# Reshaping a minibinder against protein disulfide-isomerase

A proline sits in a helix at the heart of this binding site, its ring offering a small nonpolar surface. Methionines and leucines extend that surface, and lysines and arginines add positive charge nearby. The target is protein disulfide-isomerase from *Rhynocoris fuscipes*, and its partner is an 85-residue minibinder.

Target sequence: MSTYSRHSSQTLPENWDKGAVTVLVASNFHSIAYDRQKHVLVKFYAPWCGQCRLMAPMYNQLGKMYRHREDIVIAKYDGSKNELPVYITGYPTLKLFRKGDNRVIDYTGPRKLRNLMAFINYFDQSEQSSLNVDDSRSRQSSDSRSRDNGCKGCIII

Starting binder: QEYLSDEAIELYDKAYDIFVEIAGIEGPTAEQAQEILNAKQEELGLTEEQAEALAKRLAKINFGDVSDEEIDAAFNRFLAEALSQ

Predicted complex (target, then binder):
Amino acid sequence: MSTYSRHSSQTLPENWDKGAVTVLVASNFHSIAYDRQKHVLVKFYAPWCGQCRLMAPMYNQLGKMYRHREDIVIAKYDGSKNELPVYITGYPTLKLFRKGDNRVIDYTGPRKLRNLMAFINYFDQSEQSSLNVDDSRSRQSSDSRSRDNGCKGCIII
Amino acid sequence: QEYLSDEAIELYDKAYDIFVEIAGIEGPTAEQAQEILNAKQEELGLTEEQAEALAKRLAKINFGDVSDEEIDAAFNRFLAEALSQ
């Protein structure tokens, strides 16, 4: 009888949190992805997935764009070496674990730097817009334009 | 870490589109890479000589046989050359 891992988790690499893109494995996924203090974008990938591999340079640059933000994490998860913690229909899959409520939002837009930044910034700015609405509480609370779900490529699960 | 301005992001995405189109071909020839680069070379500010050199370099890469680190390095070399004119 051959022996294999029943945990379906990679060993956590030593430098998992040192790069522009945080490495998630099954054992650290929940503590990082569901941190309510942070937006966490996760790329679910496999090493045999050609589109995932071509995406890597742009995804690394995305991580660099947000490295100065303590409340935004750009992360990756190898679905071929770790049990899947969420429902995945194919690779690559991009899911945002939203700051505050941990709502999981699928990104299905263009896999380009500008588009992914716009996606992240939309949710970051929406939180700030909520706070600004509180500052204008003496006015009519009828401004719902930001609630029109103007985030192109967003899918809320 | 290296932050990109809005203008640099636009150029980045143009360069990335070209890279992915070429690298997505299984076993691309220099001619196929050149045709793609020619369609976009003015947007990147490349001379015809620079576009030809880039096309030949990209056509030598078999992305199925290289690591993600090698793919990343190949794109960053491509981007640096495209931006250095």

Every structure and binding effect here is computed, not measured. Each mutant is built from the best design so far, the incumbent, and compared with it.

## Y12→F

Problem: Y12, in binder helix 1, lies against target M58, Q61 and L113 and hydrogen-bonds to the backbone of P57. Is Y12→F likely to make the binder stickier?

Solution: Yes, it is predicted to be stickier, and the mutant becomes the incumbent. F12 gives up the hydrogen bond but keeps the packing. This largely nonpolar patch probably suits a plain ring, with no hydroxyl to pull out of water.

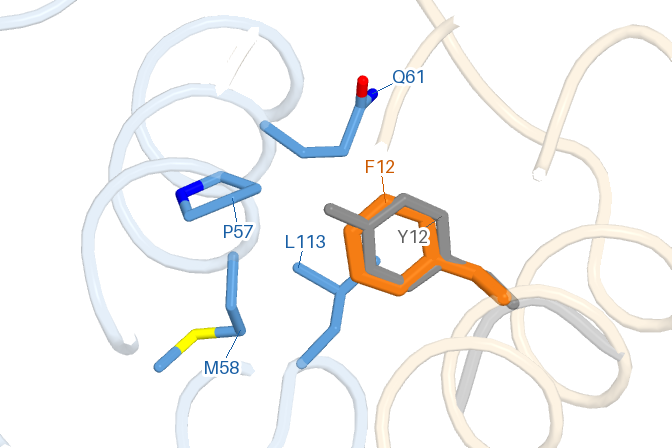
Y12→F, with the old side chain in gray, the new one in orange, and target P57, M58, Q61 and L113 in blue. Only one of the repeated predictions is pictured each time, with dashes for its possible hydrogen bonds; the text goes by what most predictions agree on, which may be fewer bonds.

## V66→E

Problem: V66, in a binder loop, hydrogen-bonds through its backbone to target R53. What happens to binding with V66→E?

Solution: Predicted binding stays put, and V66 remains. Despite its opposite charge, E66 only grazes target R53, and binder D68 loses its salt bridge to that arginine.

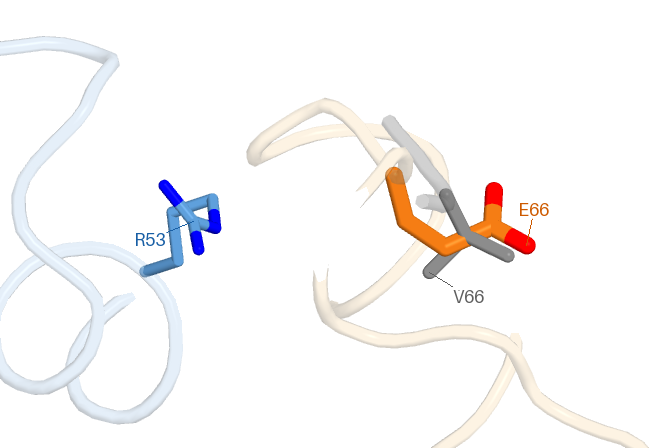
V66→E beside target R53.

## V66→L

Problem: Starting again from that valine and its backbone bond to target R53, what does V66→L do to affinity?

Solution: It raises predicted affinity, so L66 is carried forward. The backbone bond persists. Elsewhere, binder E10 gains a salt bridge to target R114, while binder D6 loses its backbone bond to R114 and binder D68 its bridge to target R53. These shifts offer no clear explanation for the gain.

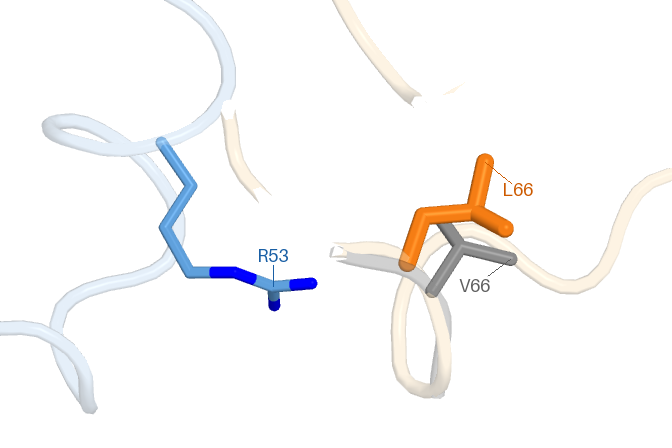
V66→L beside target R53.

## D68→I

Problem: D68, in binder helix 4, now rests against target A56. Is D68→I likely to make the binder stickier?

Solution: No, predicted binding is about the same, and the incumbent stands. I68 leans on target R53 instead, apparently exchanging one modest contact for another.

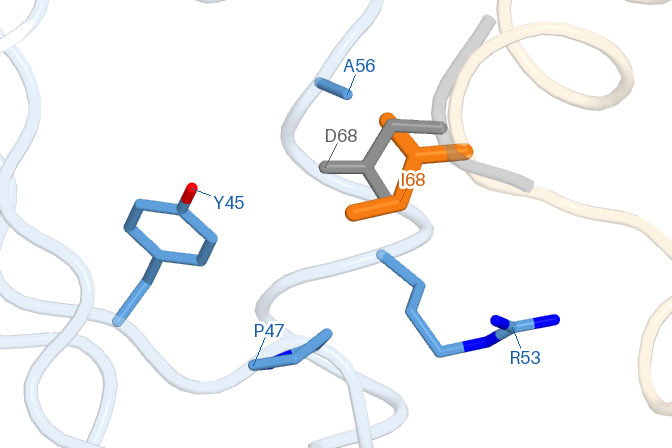
D68→I with target Y45, P47, R53 and A56.

## L66→I

Problem: Binder L66 holds target R53 through its backbone. Suppose we introduce L66→I: what happens to binding?

Solution: Modelled binding holds steady, so L66 stays. I66 keeps the backbone bond, which may be why the two isomers serve similarly. Binder D68 leaves target A56 and bridges to R53 again, while binder E10 loses its bridge to target R114.

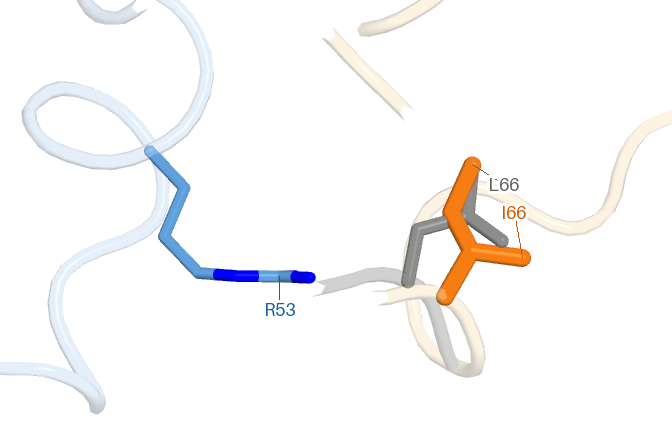
L66→I beside target R53.

## E10→D

Problem: E10, in binder helix 1, forms a salt bridge with target R114. What does E10→D do to affinity?

Solution: It leaves predicted affinity about unchanged, and E10 is retained. The shorter acid still reaches target R114, and binder D6 adds a backbone hydrogen bond and a salt bridge to it. Extra partners for this arginine seem to bring little.

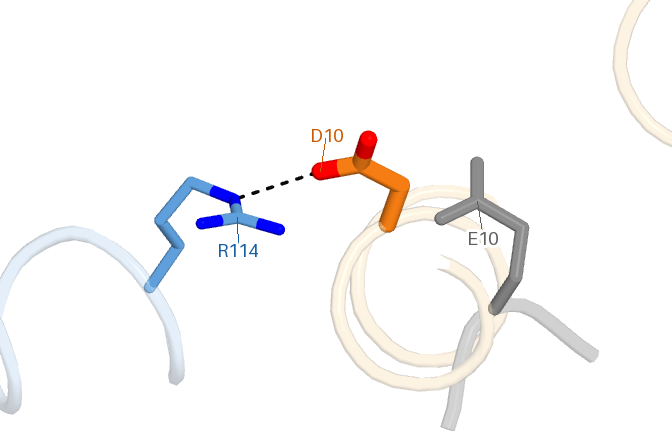
E10→D beside target R114.

## E10→R/F12→M

Problem: Binder E10 pairs with target R114, while binder F12 nestles against target M58, Q61 and L113. Is E10→R/F12→M likely to make the binder stickier?

Solution: No, it is predicted to be far less sticky, and the mutant is dropped. R10 puts a positive charge near target R114, and M12 keeps only the contact with target Q61. Binder E2 also loses its backbone bond to Q61. Charge repulsion and lost ring packing are both plausible causes, but this mutant cannot separate them.

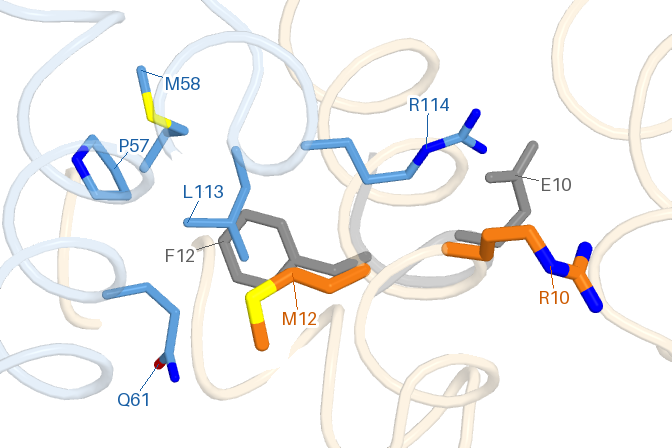
E10→R/F12→M with target P57, M58, Q61, L113 and R114.

## Q41→R/D68→E

Problem: Q41, in binder helix 2, has no lasting contact with the target, and binder D68 touches target A56. What happens to binding with Q41→R/D68→E?

Solution: Predicted binding increases, and both replacements join the incumbent. E68 keeps the contact with target A56 and forms salt bridges to K43 and K76, on the target's strands. Target L54 gains a contact with binder I71 and loses one with binder V20.

Glutamate's extra methylene plausibly brings the lysines within reach. R41 still makes no consistent contact, but because the replacements arrive together, neither can take the credit alone.

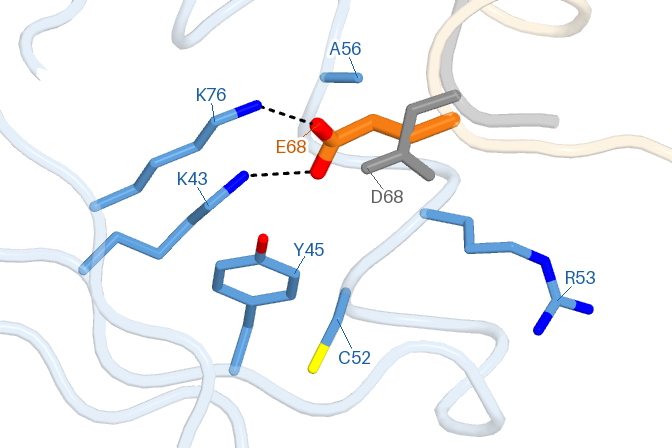
D68→E with target K43, Y45, C52, R53, A56 and K76.

## E10→W/I71→V

Problem: Binder E10 bridges to target R114, and I71, in binder helix 4, sits against target R53, L54 and P57. What does E10→W/I71→V do to affinity?

Solution: Computed affinity hardly moves, and neither replacement is kept. W10 merely brushes target R114, while V71 retains the isoleucine's partners. The salt bridge looks dispensable, unless the two replacements offset each other.

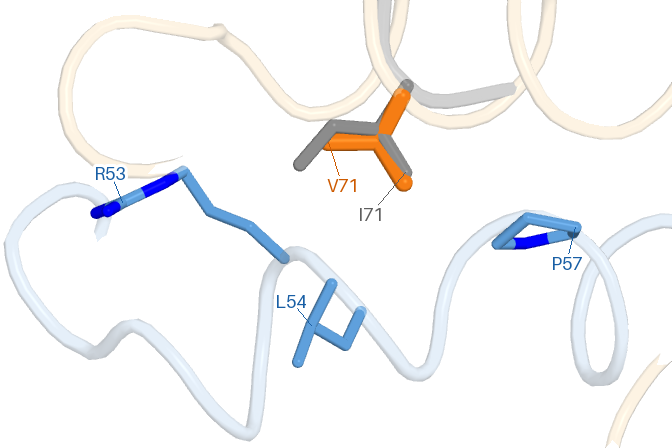
I71→V with target R53, L54 and P57.

## I9→W/D72→T

Problem: I9, in binder helix 1, fits among target M65, L113, R114 and M117. D72, in binder helix 4, hydrogen-bonds to target N60. Is I9→W/D72→T likely to make the binder stickier?

Solution: No, predicted binding is much weaker, and the incumbent stays. W9 touches the same neighbors, while T72 trades the hydrogen bond for contact with target P57. Binder E2 loses its backbone bond to target Q61, binder L4 its packing there, and binder D13 its packing against target K112. The bulky indole may disturb the surrounding fit, though the lost bond to N60 could also matter.

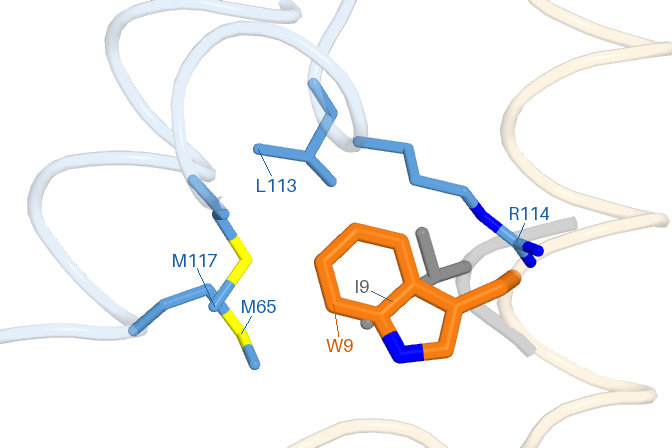
I9→W with target M65, L113, R114 and M117.

## I9→F

Problem: Binder I9 again starts among target M65, L113, R114 and M117. Suppose we introduce I9→F alone: what happens to binding?

Solution: Predicted binding decreases, so I9 remains. F9 keeps those partners, but binder D13, a helical turn away, loses its packing against target K112 and L113 and its hydrogen bond to the L113 backbone. It gains a salt bridge to target R114 instead. The ring probably takes up too much room for D13 to sit as before.

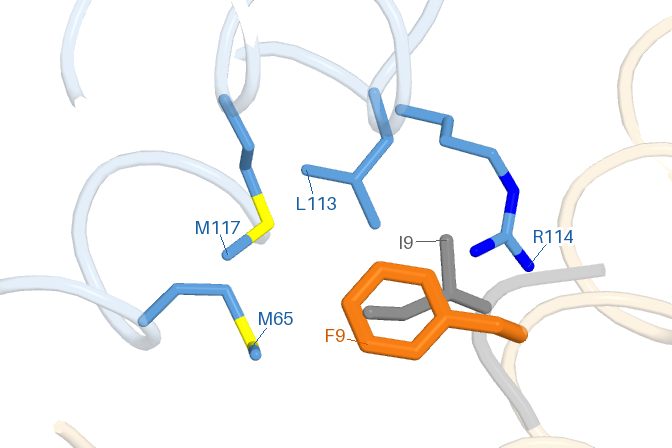
I9→F with target M65, L113, R114 and M117.

## F75→Y

Problem: F75, in binder helix 4, lies against target P57. What does F75→Y do to affinity?

Solution: It leaves predicted affinity much as it is, and F75 stays. Y75 still meets the proline, suggesting that either ring serves. A new hydrogen bond between binder Y3 and target H68 brings no evident benefit.

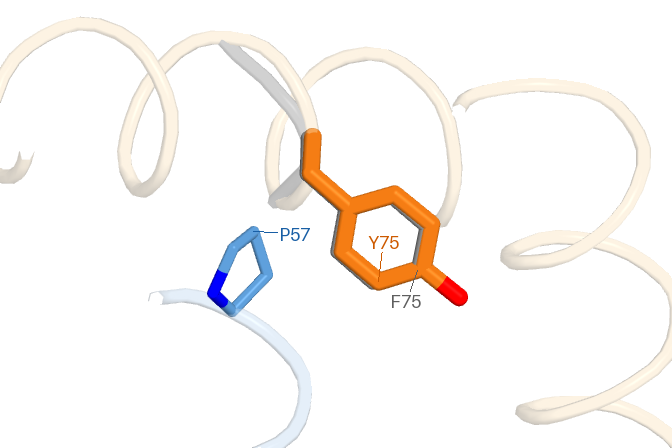
F75→Y beside target P57.

## I71→M

Problem: Binder I71 contacts target R53, L54 and P57. Is I71→M likely to make the binder stickier?

Solution: No, binding is expected to be about the same, and I71 is kept. M71 covers the same residues, while binder E68 adds packing against target Y45 and R53, and binder D72 against target N60. This spot seems to accept nonpolar side chains of several shapes.

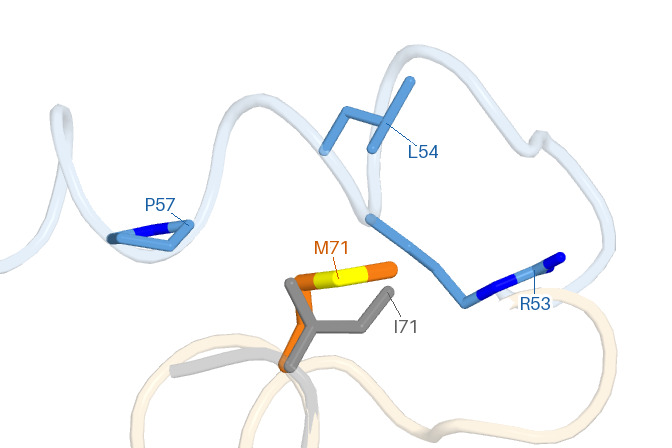
I71→M with target R53, L54 and P57.

## L4→W/F63→Y

Problem: In the binder's loops, L4 rests on target Q61 and M65, and F63 just skims target R53. What happens to binding with L4→W/F63→Y?

Solution: Modelled binding stays put, as does the incumbent. W4 keeps the leucine's partners and adds target L113, while Y63 remains peripheral. Binder V20 regains target L54, but binder Y3 and I9 lose target M65, and binder E2 loses its backbone bond to target Q61. The gains and losses may cancel.

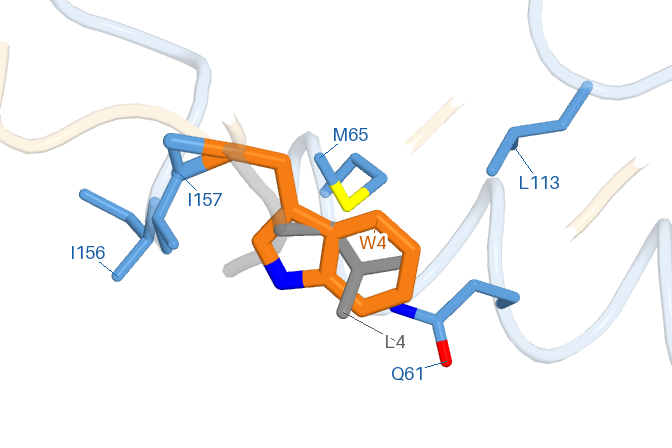
L4→W with target Q61, M65, L113, I156 and I157.

## E68→Q

Problem: Binder E68 bridges to target K43 and K76 and touches A56. What does E68→Q do to affinity?

Solution: Predicted affinity is essentially unchanged, and E68 remains. Neutral Q68 gives up those contacts and settles against target R53. The lysine bridges therefore seem less important than they look, perhaps because pairing charges also costs them contact with water.

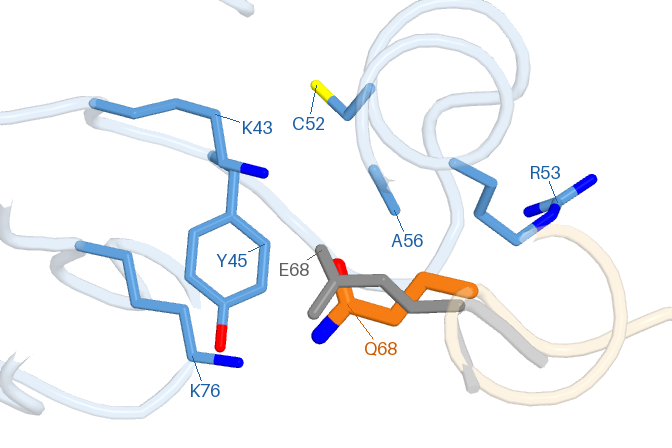
E68→Q with target K43, Y45, C52, R53, A56 and K76.

## Y3→F/E68→R

Problem: Y3, in the binder's opening loop, lies against target M65 and H68, while binder E68 meets target K43, K76 and A56. Is Y3→F/E68→R likely to make the binder stickier?

Solution: No, the prediction is far worse, and the mutant is set aside. Its placement on the target is too uncertain to assign new contacts. Repulsion between R68 and the target's lysines is a reasonable guess, but an effect of Y3→F cannot be excluded.

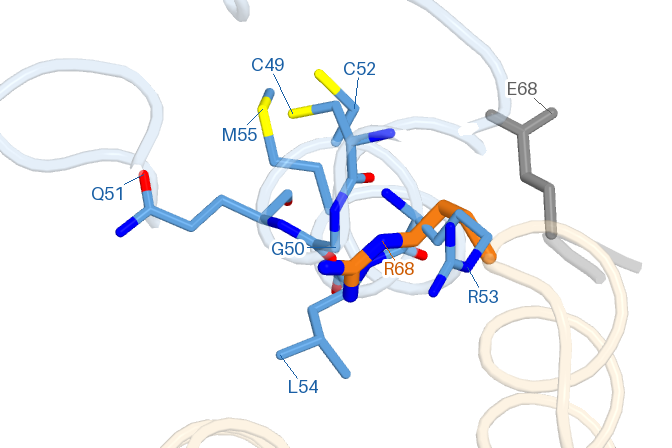
E68→R, with the mutant overlaid on the incumbent's pose, alongside target residues C49 through M55.

## The final design

The best design carries Y12→F/Q41→R/V66→L/D68→E. It is predicted to bind far better than the starting binder, and its interface is modelled with confidence.

Final binder: QEYLSDEAIELFDKAYDIFVEIAGIEGPTAEQAQEILNAKREELGLTEEQAEALAKRLAKINFGDLSEEEIDAAFNRFLAEALSQ

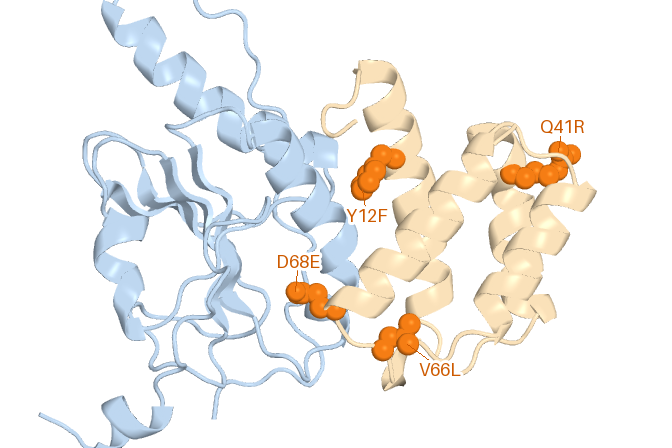
The whole final complex, with the target in pale blue, the binder in pale orange, and side chains that differ from the start as orange spheres.

## What this target wants

On binder helix 1, the predictions favor nonpolar side chains that fit the patch around target M58, M65, L113 and M117: isoleucine at position 9 and phenylalanine at 12. Around them, binder D13 bonds to the backbone of target L113 and R114, binder Y16 to the backbone of target L54, and binder D17 pairs with target K112. These polar residues are never replaced, so their importance is inferred from the structure alone.

Near target R53 and P57, the predictions favor leucine at binder position 66, with isoleucine comparable. Binder position 71 accepts several nonpolar side chains, and 75 takes phenylalanine or tyrosine. Glutamate at binder position 68, introduced along with R41, is favored, although glutamine does about as well.

The predictions argue against aromatic bulk at binder position 9. They also caution against arginine at binder positions 10 and 68, which face positive target residues, and against losing the ring at 12, though those warnings come only from paired replacements. Throughout, an added salt bridge or hydrogen bond is no guarantee of stronger predicted binding.